The target is adenosylcobinamide kinase from unclassified Elusimicrobiota.

Target sequence: MRKVILVTGGARSGKSRYARELAEGMGKRGAFLATCPRLDRELERRIARHRGERDPRFWTTFEQEVRLERTLASCRQFPVVLVDCLALWVYNVMKAARSRRRAPDESGIAALCRKLLSACRGQTGALIFVTNEVGMGIVPGDASTRLYRDLLGRANQVIAGAADDVYLLVCGQALPVKKGGTR

Starting binder: PEVFEGPGYTDEQKDFMHSVYDVASEQFDESLLTDEELAFYFPGEAEAPSPKERDEIITLQALLVEDYVFLS

In silico complex, binder last:
Amino acid sequence: MRKVILVTGGARSGKSRYARELAEGMGKRGAFLATCPRLDRELERRIARHRGERDPRFWTTFEQEVRLERTLASCRQFPVVLVDCLALWVYNVMKAARSRRRAPDESGIAALCRKLLSACRGQTGALIFVTNEVGMGIVPGDASTRLYRDLLGRANQVIAGAADDVYLLVCGQALPVKKGGTR
Amino acid sequence: PEVFEGPGYTDEQKDFMHSVYDVASEQFDESLLTDEELAFYFPGEAEAPSPKERDEIITLQALLVEDYVFLS
Repeated sequence: MRKVILVTGGARSGKSRYARELAEGMGKRGAFLATCPRLDRELERRIARHRGERDPRFWTTFEQEVRLERTLASCRQFPVVLVDCLALWVYNVMKAARSRRRAPDESGIAALCRKLLSACRGQTGALIFVTNEVGMGIVPGDASTRLYRDLLGRANQVIAGAADDVYLLVCGQALPVKKGGTR
Repeated sequence: PEVFEGPGYTDEQKDFMHSVYDVASEQFDESLLTDEELAFYFPGEAEAPSPKERDEIITLQALLVEDYVFLS
């Protein structure tokens, strides 16, 4: 049965490093699903440096901005899959919807998250999502950022509800928020 | 970074125009949701993003990417 783990935290919390270290302890190989868009050459160089910091003997990197469910379905051979990150994925989906004159909402994001979780049904190993913590800060002043915060907050709740484990990273330290998958 | 437009566009406006161009391209990109899928998940319609909304989206993108690349 595929174990689902959510790792959340703020900027500079150590969440991505913690998730990678957790994954490296869970098998011999991992799929790294990177959701960061390739926007310009400067960003591409930074993505390449970030990729170069990962052990290529363990990690195979898949870049997927939006269609995470397709990539997850094709990664069934990997004992560990790490999605870094859900926060950028929600942003990419919001941008795609707005560019096509759609009004993204929480129910649609929730349905997309359930589709991600369904893509892993019947697979074995671990699935780890990295995300950003939202809702503990000052309410943003612009409508687009408020919408994004609401969409990401709902996505985090849906994934955490299905997760076996949830960790909050604070100052480089992991606080287990949910353990062992409960009813 | 590649400059596509003449004078009068900010870097943020150019970035947004690139993303809109990619979605509107006749090239099929399996990494993007189709119009049918977008209608299914997000049945609500809205007008095209205003210049203000486009600036907000571009600023948000920069912050999220910076957090991902530099701060994770």

The structures and effects described here are computed predictions about the binding interface, not measurements.

The first mutant, L60F, enlarges a leucine in the binder's third helix that rests against the target's Tyr91 and Tyr148. It is expected to be a much weaker binder than the starting design. No reliable complex emerges, perhaps because a rigid ring cannot fit where leucine does.

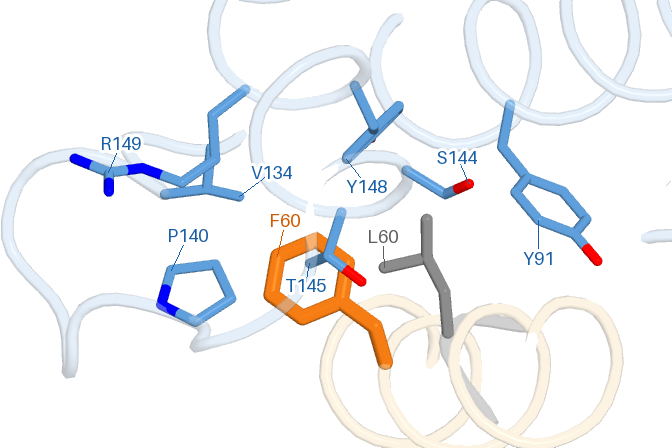
L60F near target Tyr91 and Tyr148, with the old side chain gray, the new one orange and target residues blue. Here and below, any dashes link polar atoms that lie close in one sampled model; only those that persist from model to model count as bonds in the text.

E56Q neutralizes a glutamate in the same helix that hydrogen-bonds to target Ser144 but lies beside the like-charged Asp142. A much weaker binder is expected. Gln56 loses the bonds to Ser144 and the binder shifts, which may outweigh any relief from repulsion.

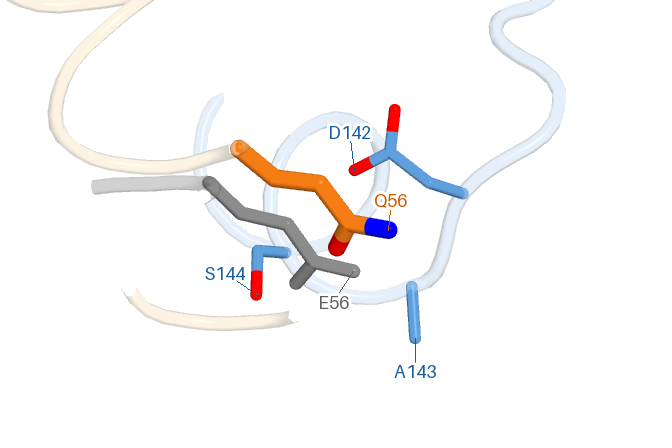
E56Q beside target Asp142, Ala143 and Ser144.

A24P/D35N/F42S alters an alanine with no steady target contact, an aspartate paired with target Arg100, and a loop phenylalanine nestled among target Val93, Ala97, Pro104, Gly108, Ile109 and Leu112. This mutant is expected to bind far more weakly, and its placement is uncertain. Proline in the first helix, the lost charge and the lost hydrophobic ring could each contribute.

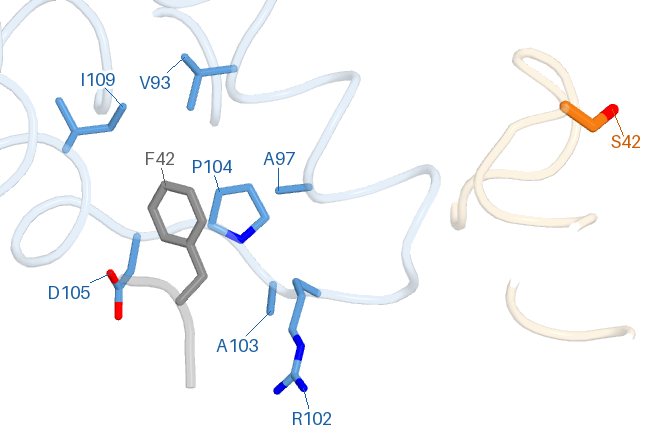
F42S overlaid on the starting pose, near target Val93, Ala97, Pro104 and Ile109.

In Y41W/A48L/Y68K, Tyr41 originally lies on target Ala111 and Leu112, Ala48 grazes target Arg98 and Arg101, and Tyr68 sits against target Cys36, Asp84 and Leu88. The result is expected to be a weaker binder. Trp41 reaches target Lys115, Leu48 meets target Ser99, and Lys68 pairs with target Asp84 but leaves Cys36. The salt bridge may not repay the loss of a ring, though no change is isolated.

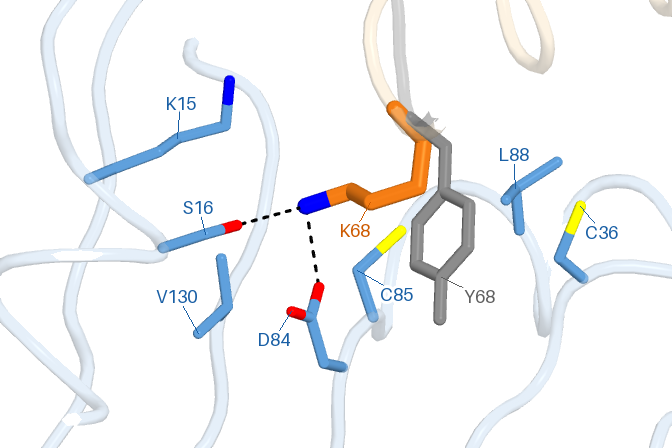
Y68K among target Lys15, Ser16, Cys36, Asp84 and Leu88.

E30K/E45I/E47V replaces three loop glutamates: two form salt bridges with target Arg70 and Arg102, and the third bonds through its backbone to target Arg98. The prediction is a far weaker binder, with no dependable pose. Removing three negative charges and adding a positive one probably suits this arginine-rich surface poorly.

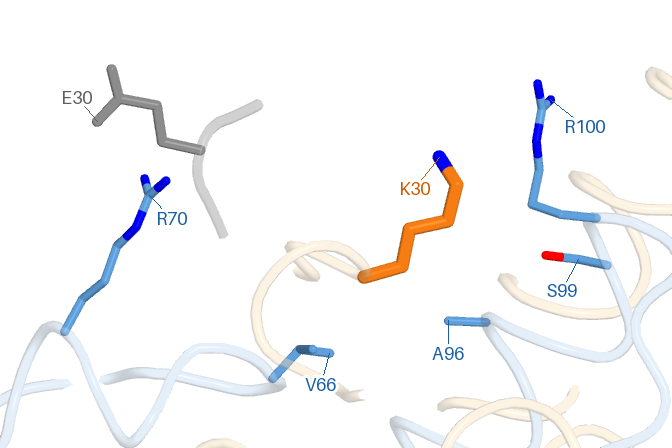
E30K overlaid on the starting pose, near target Val66, Arg70 and Arg100.

L38F changes a second-helix leucine lying against target Ala97 and Arg100. It is expected to be a weaker binder. Phe38 keeps both neighbors and adds target Ala96, while the distant bond from binder Tyr68 to the backbone of target Asp84 disappears. The local contacts do not explain the decline.

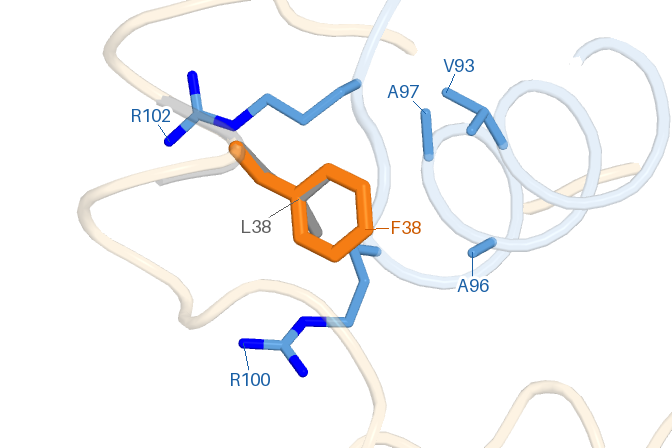
L38F beside target Ala96, Ala97 and Arg100.

A46L enlarges a loop alanine whose backbone bonds to that of target Arg101. Binding is expected to be much weaker. Leu46 keeps the bond and spreads against target Arg98, Arg102 and Ala103, but binder Glu47, Pro49 and Glu53 all lose hold of Arg98. The added bulk seems to displace a useful network.

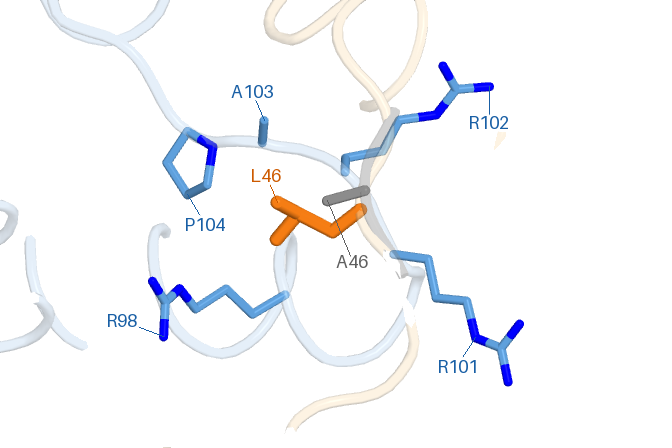
A46L near target Arg98, Arg101, Arg102 and Ala103.

S25A removes the hydroxyl from a first-helix serine that has no steady target contact. The mutant is expected to be a much stronger binder and becomes the running best. Ala25 makes no steady contact either, but binder Asp15 now pairs with target Arg46, and binder Phe16 settles on target Leu43 and Arg46, while the third helix gives up some contacts. Alanine favors helices and may help seat this one against the target.

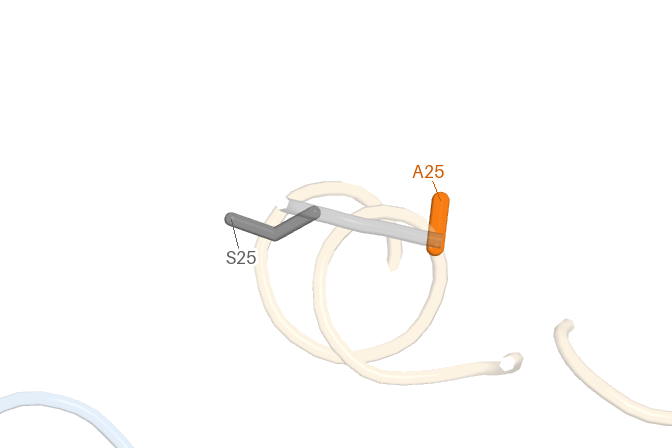
S25A with the earlier binder overlaid on the mutant's pose, and no target residue close enough to draw.

E56Q is tried again, now with Ala25 present and Glu56 still bonded to target Ser144 beside Asp142. It is expected to bind about as well as the running best and is not kept. This time Gln56 retains a hydrogen bond to Ser144, suggesting that the bond matters more than the charge.

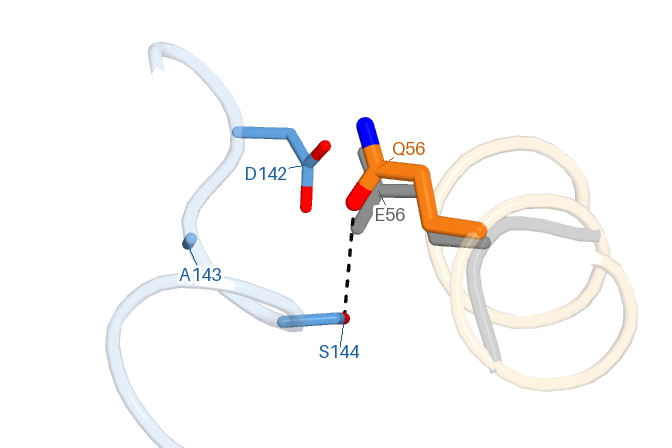
E56Q in the Ala25 binder, beside target Asp142 and Ser144.

L38F/E56M/L60N changes the leucine on target Ala96, Ala97 and Arg100, the glutamate bonded to target Ser144, and the leucine on target Tyr91 and Tyr148. A far weaker binder is expected. Phe38 adds target Arg102, but Met56 forms no bond to Ser144 and polar Asn60 loses Tyr148. Both losses are plausible causes, and L38F was already unfavorable alone.

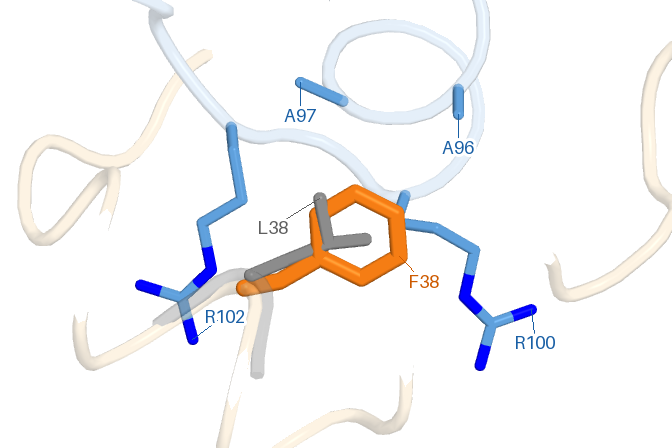
L38F beside target Ala96, Ala97, Arg100 and Arg102.

S19K lengthens a first-helix serine that touches target Leu43. Predicted binding is essentially unchanged, so the running best stays. Lys19 pairs with target Glu42 but also approaches target Arg46, and the attraction and repulsion may cancel.

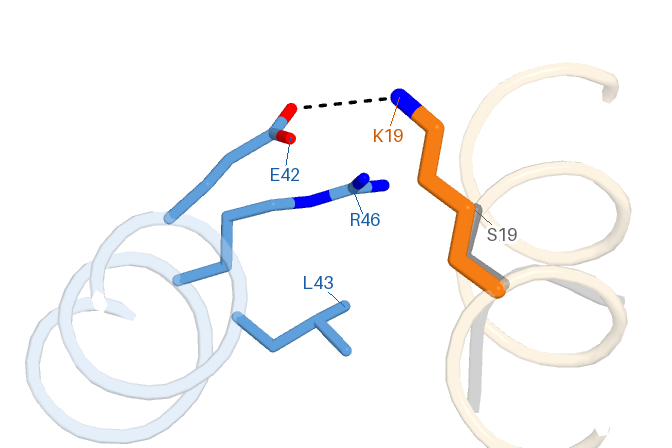
S19K near target Glu42, Leu43 and Arg46.

E47D/A48L/Y68D alters the glutamate whose backbone bonds to target Arg98, the alanine on target Arg101, and the tyrosine among target Cys36, Arg51, Asp84 and Leu88. This is expected to be a much weaker binder. Asp47 scarcely reaches Arg98, Leu48 adds target Ser99, and Asp68 trades the ring's contacts for others, including a salt bridge to target Lys15. The binder shifts, and its Asp15 and Phe16 lose the contacts gained with Ala25. Losing the ring may be responsible, although both mutants that replace it also carry A48L.

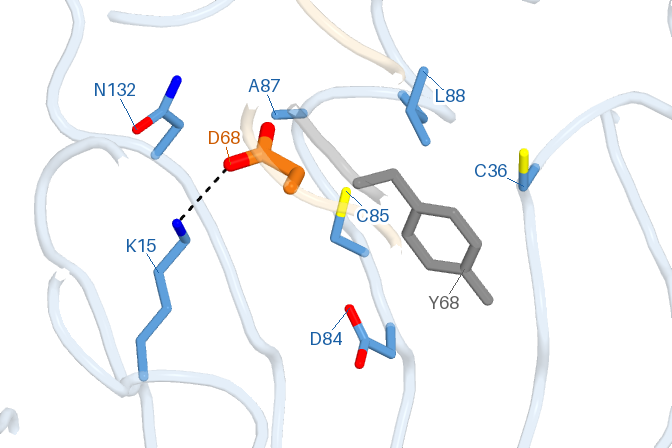
Y68D among target Lys15, Cys36, Asp84, Leu88 and Asn132.

E53P replaces a third-helix glutamate paired with target Arg98. The mutant is expected to bind far more weakly, and no trustworthy arrangement is found. Proline cannot form the salt bridge and may also distort the helix.

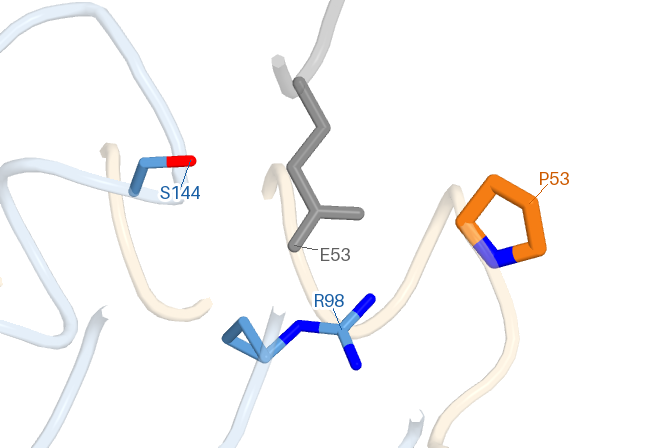
E53P overlaid on the running best's pose, near target Arg98 and Ser144.

L38A/F42L/E47D shortens the leucine on target Ala96, Ala97 and Arg100, the phenylalanine in the hydrophobic patch around target Val93, and the glutamate bonded to target Arg98. The prediction is a much weaker binder. Asp47 preserves its backbone bond, but Ala38 retains only Arg100, and Leu42 no longer reaches target Pro104, Gly108 or Ile109. Underfilling this surface is the likely cost.

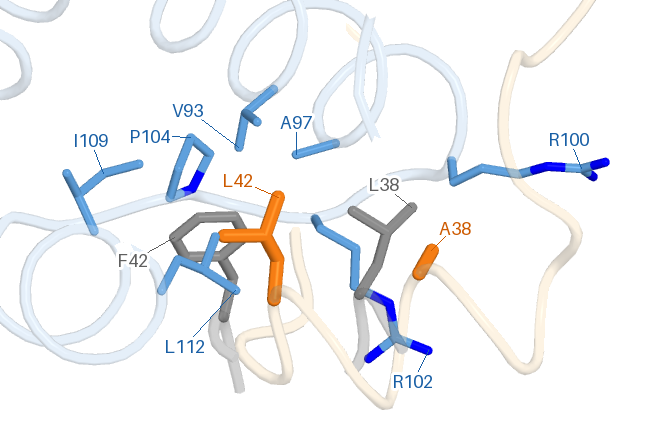
F42L and L38A near target Val93, Ala97, Arg100, Pro104 and Ile109.

F40E/D67Q/L71N changes a second-helix phenylalanine without steady contacts, an aspartate that now only brushes target Ala11, Lys15 and Asn132, and a leucine near the chain's end that lies on target Ala11 and Arg12 and bonds to the latter's backbone. It is expected to be a stronger binder and becomes the running best. Glu40 just reaches target Lys115, Gln67 rests on Ala11, and Asn71 keeps leucine's contacts while adding a hydrogen bond to Arg12. Binder Glu12 and Ser19 also gain bonds to target His50 and Arg46. Better polar pairing may explain the gain, but no single change can be credited.

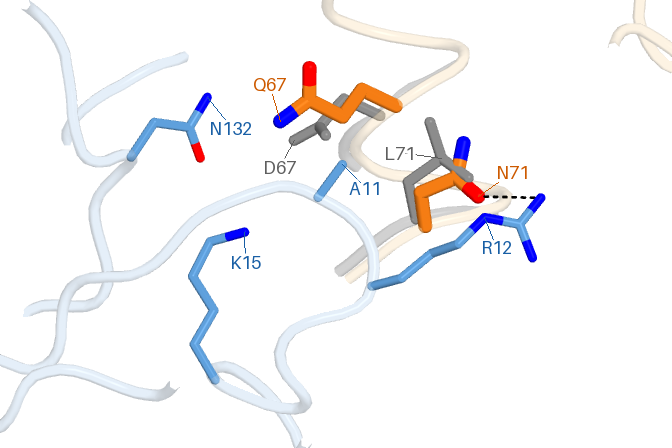
L71N and D67Q near target Ala11, Arg12, Lys15 and Asn132.

Q67I puts a branched hydrophobic side chain in place of the glutamine on target Ala11. It is expected to be neither a stronger nor a weaker binder, and Gln67 stays. Ile67 makes only a glancing contact with Ala11, so close packing here appears dispensable.

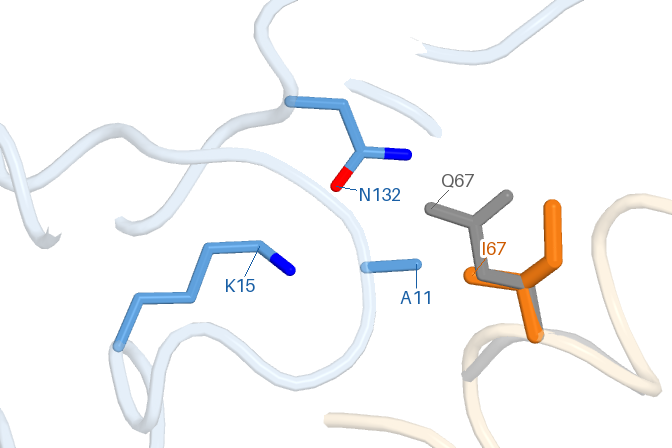
Q67I near target Ala11, Lys15 and Asn132.

The best design overall is S25A/F40E/D67Q/L71N, which has a confidently predicted interface and is expected to be a much stronger binder than the starting design.

Final binder: PEVFEGPGYTDEQKDFMHSVYDVAAEQFDESLLTDEELAEYFPGEAEAPSPKERDEIITLQALLVEQYVFNS

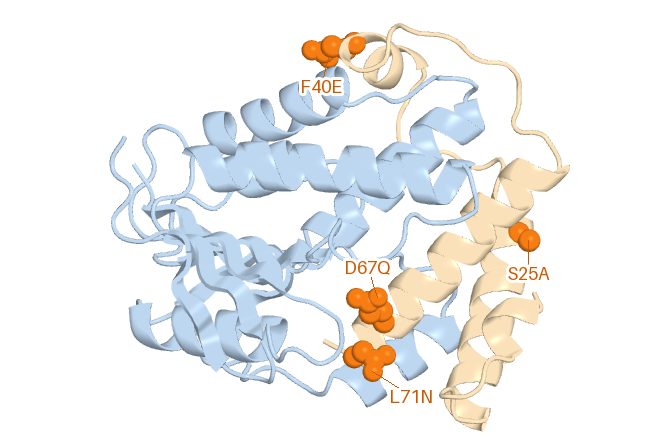
The final complex, with the target pale blue, the binder pale orange and the changed side chains as orange spheres.

The predictions favor hydrophobic side chains of well-matched size: binder Phe42 in the target's Val93 and Ile109 patch, Leu38 on target Ala97, and Leu60 on target Tyr91 and Tyr148. They also appear to favor the ring of binder Tyr68 near target Cys36 and Leu88, though evidence for positions 42 and 68 comes only from combined changes. Alanine at binder position 25 is favored, probably because it helps Asp15 and Phe16 engage the target's Arg46 helix.

Around these anchors, the predictions favor acidic binder residues facing the target's arginines, notably Glu53 at Arg98 and probably Asp35 at Arg100. Binder position 56 seems to need a hydrogen-bonding partner for target Ser144, and asparagine at 71 suits target Arg12, while positions 19 and 67 allow some variation. The changes to avoid are added bulk at binder positions 38, 46 and 60, proline in the helices, and wholesale loss of loop acids. A new contact is predicted to be worth little if it disturbs those already in place.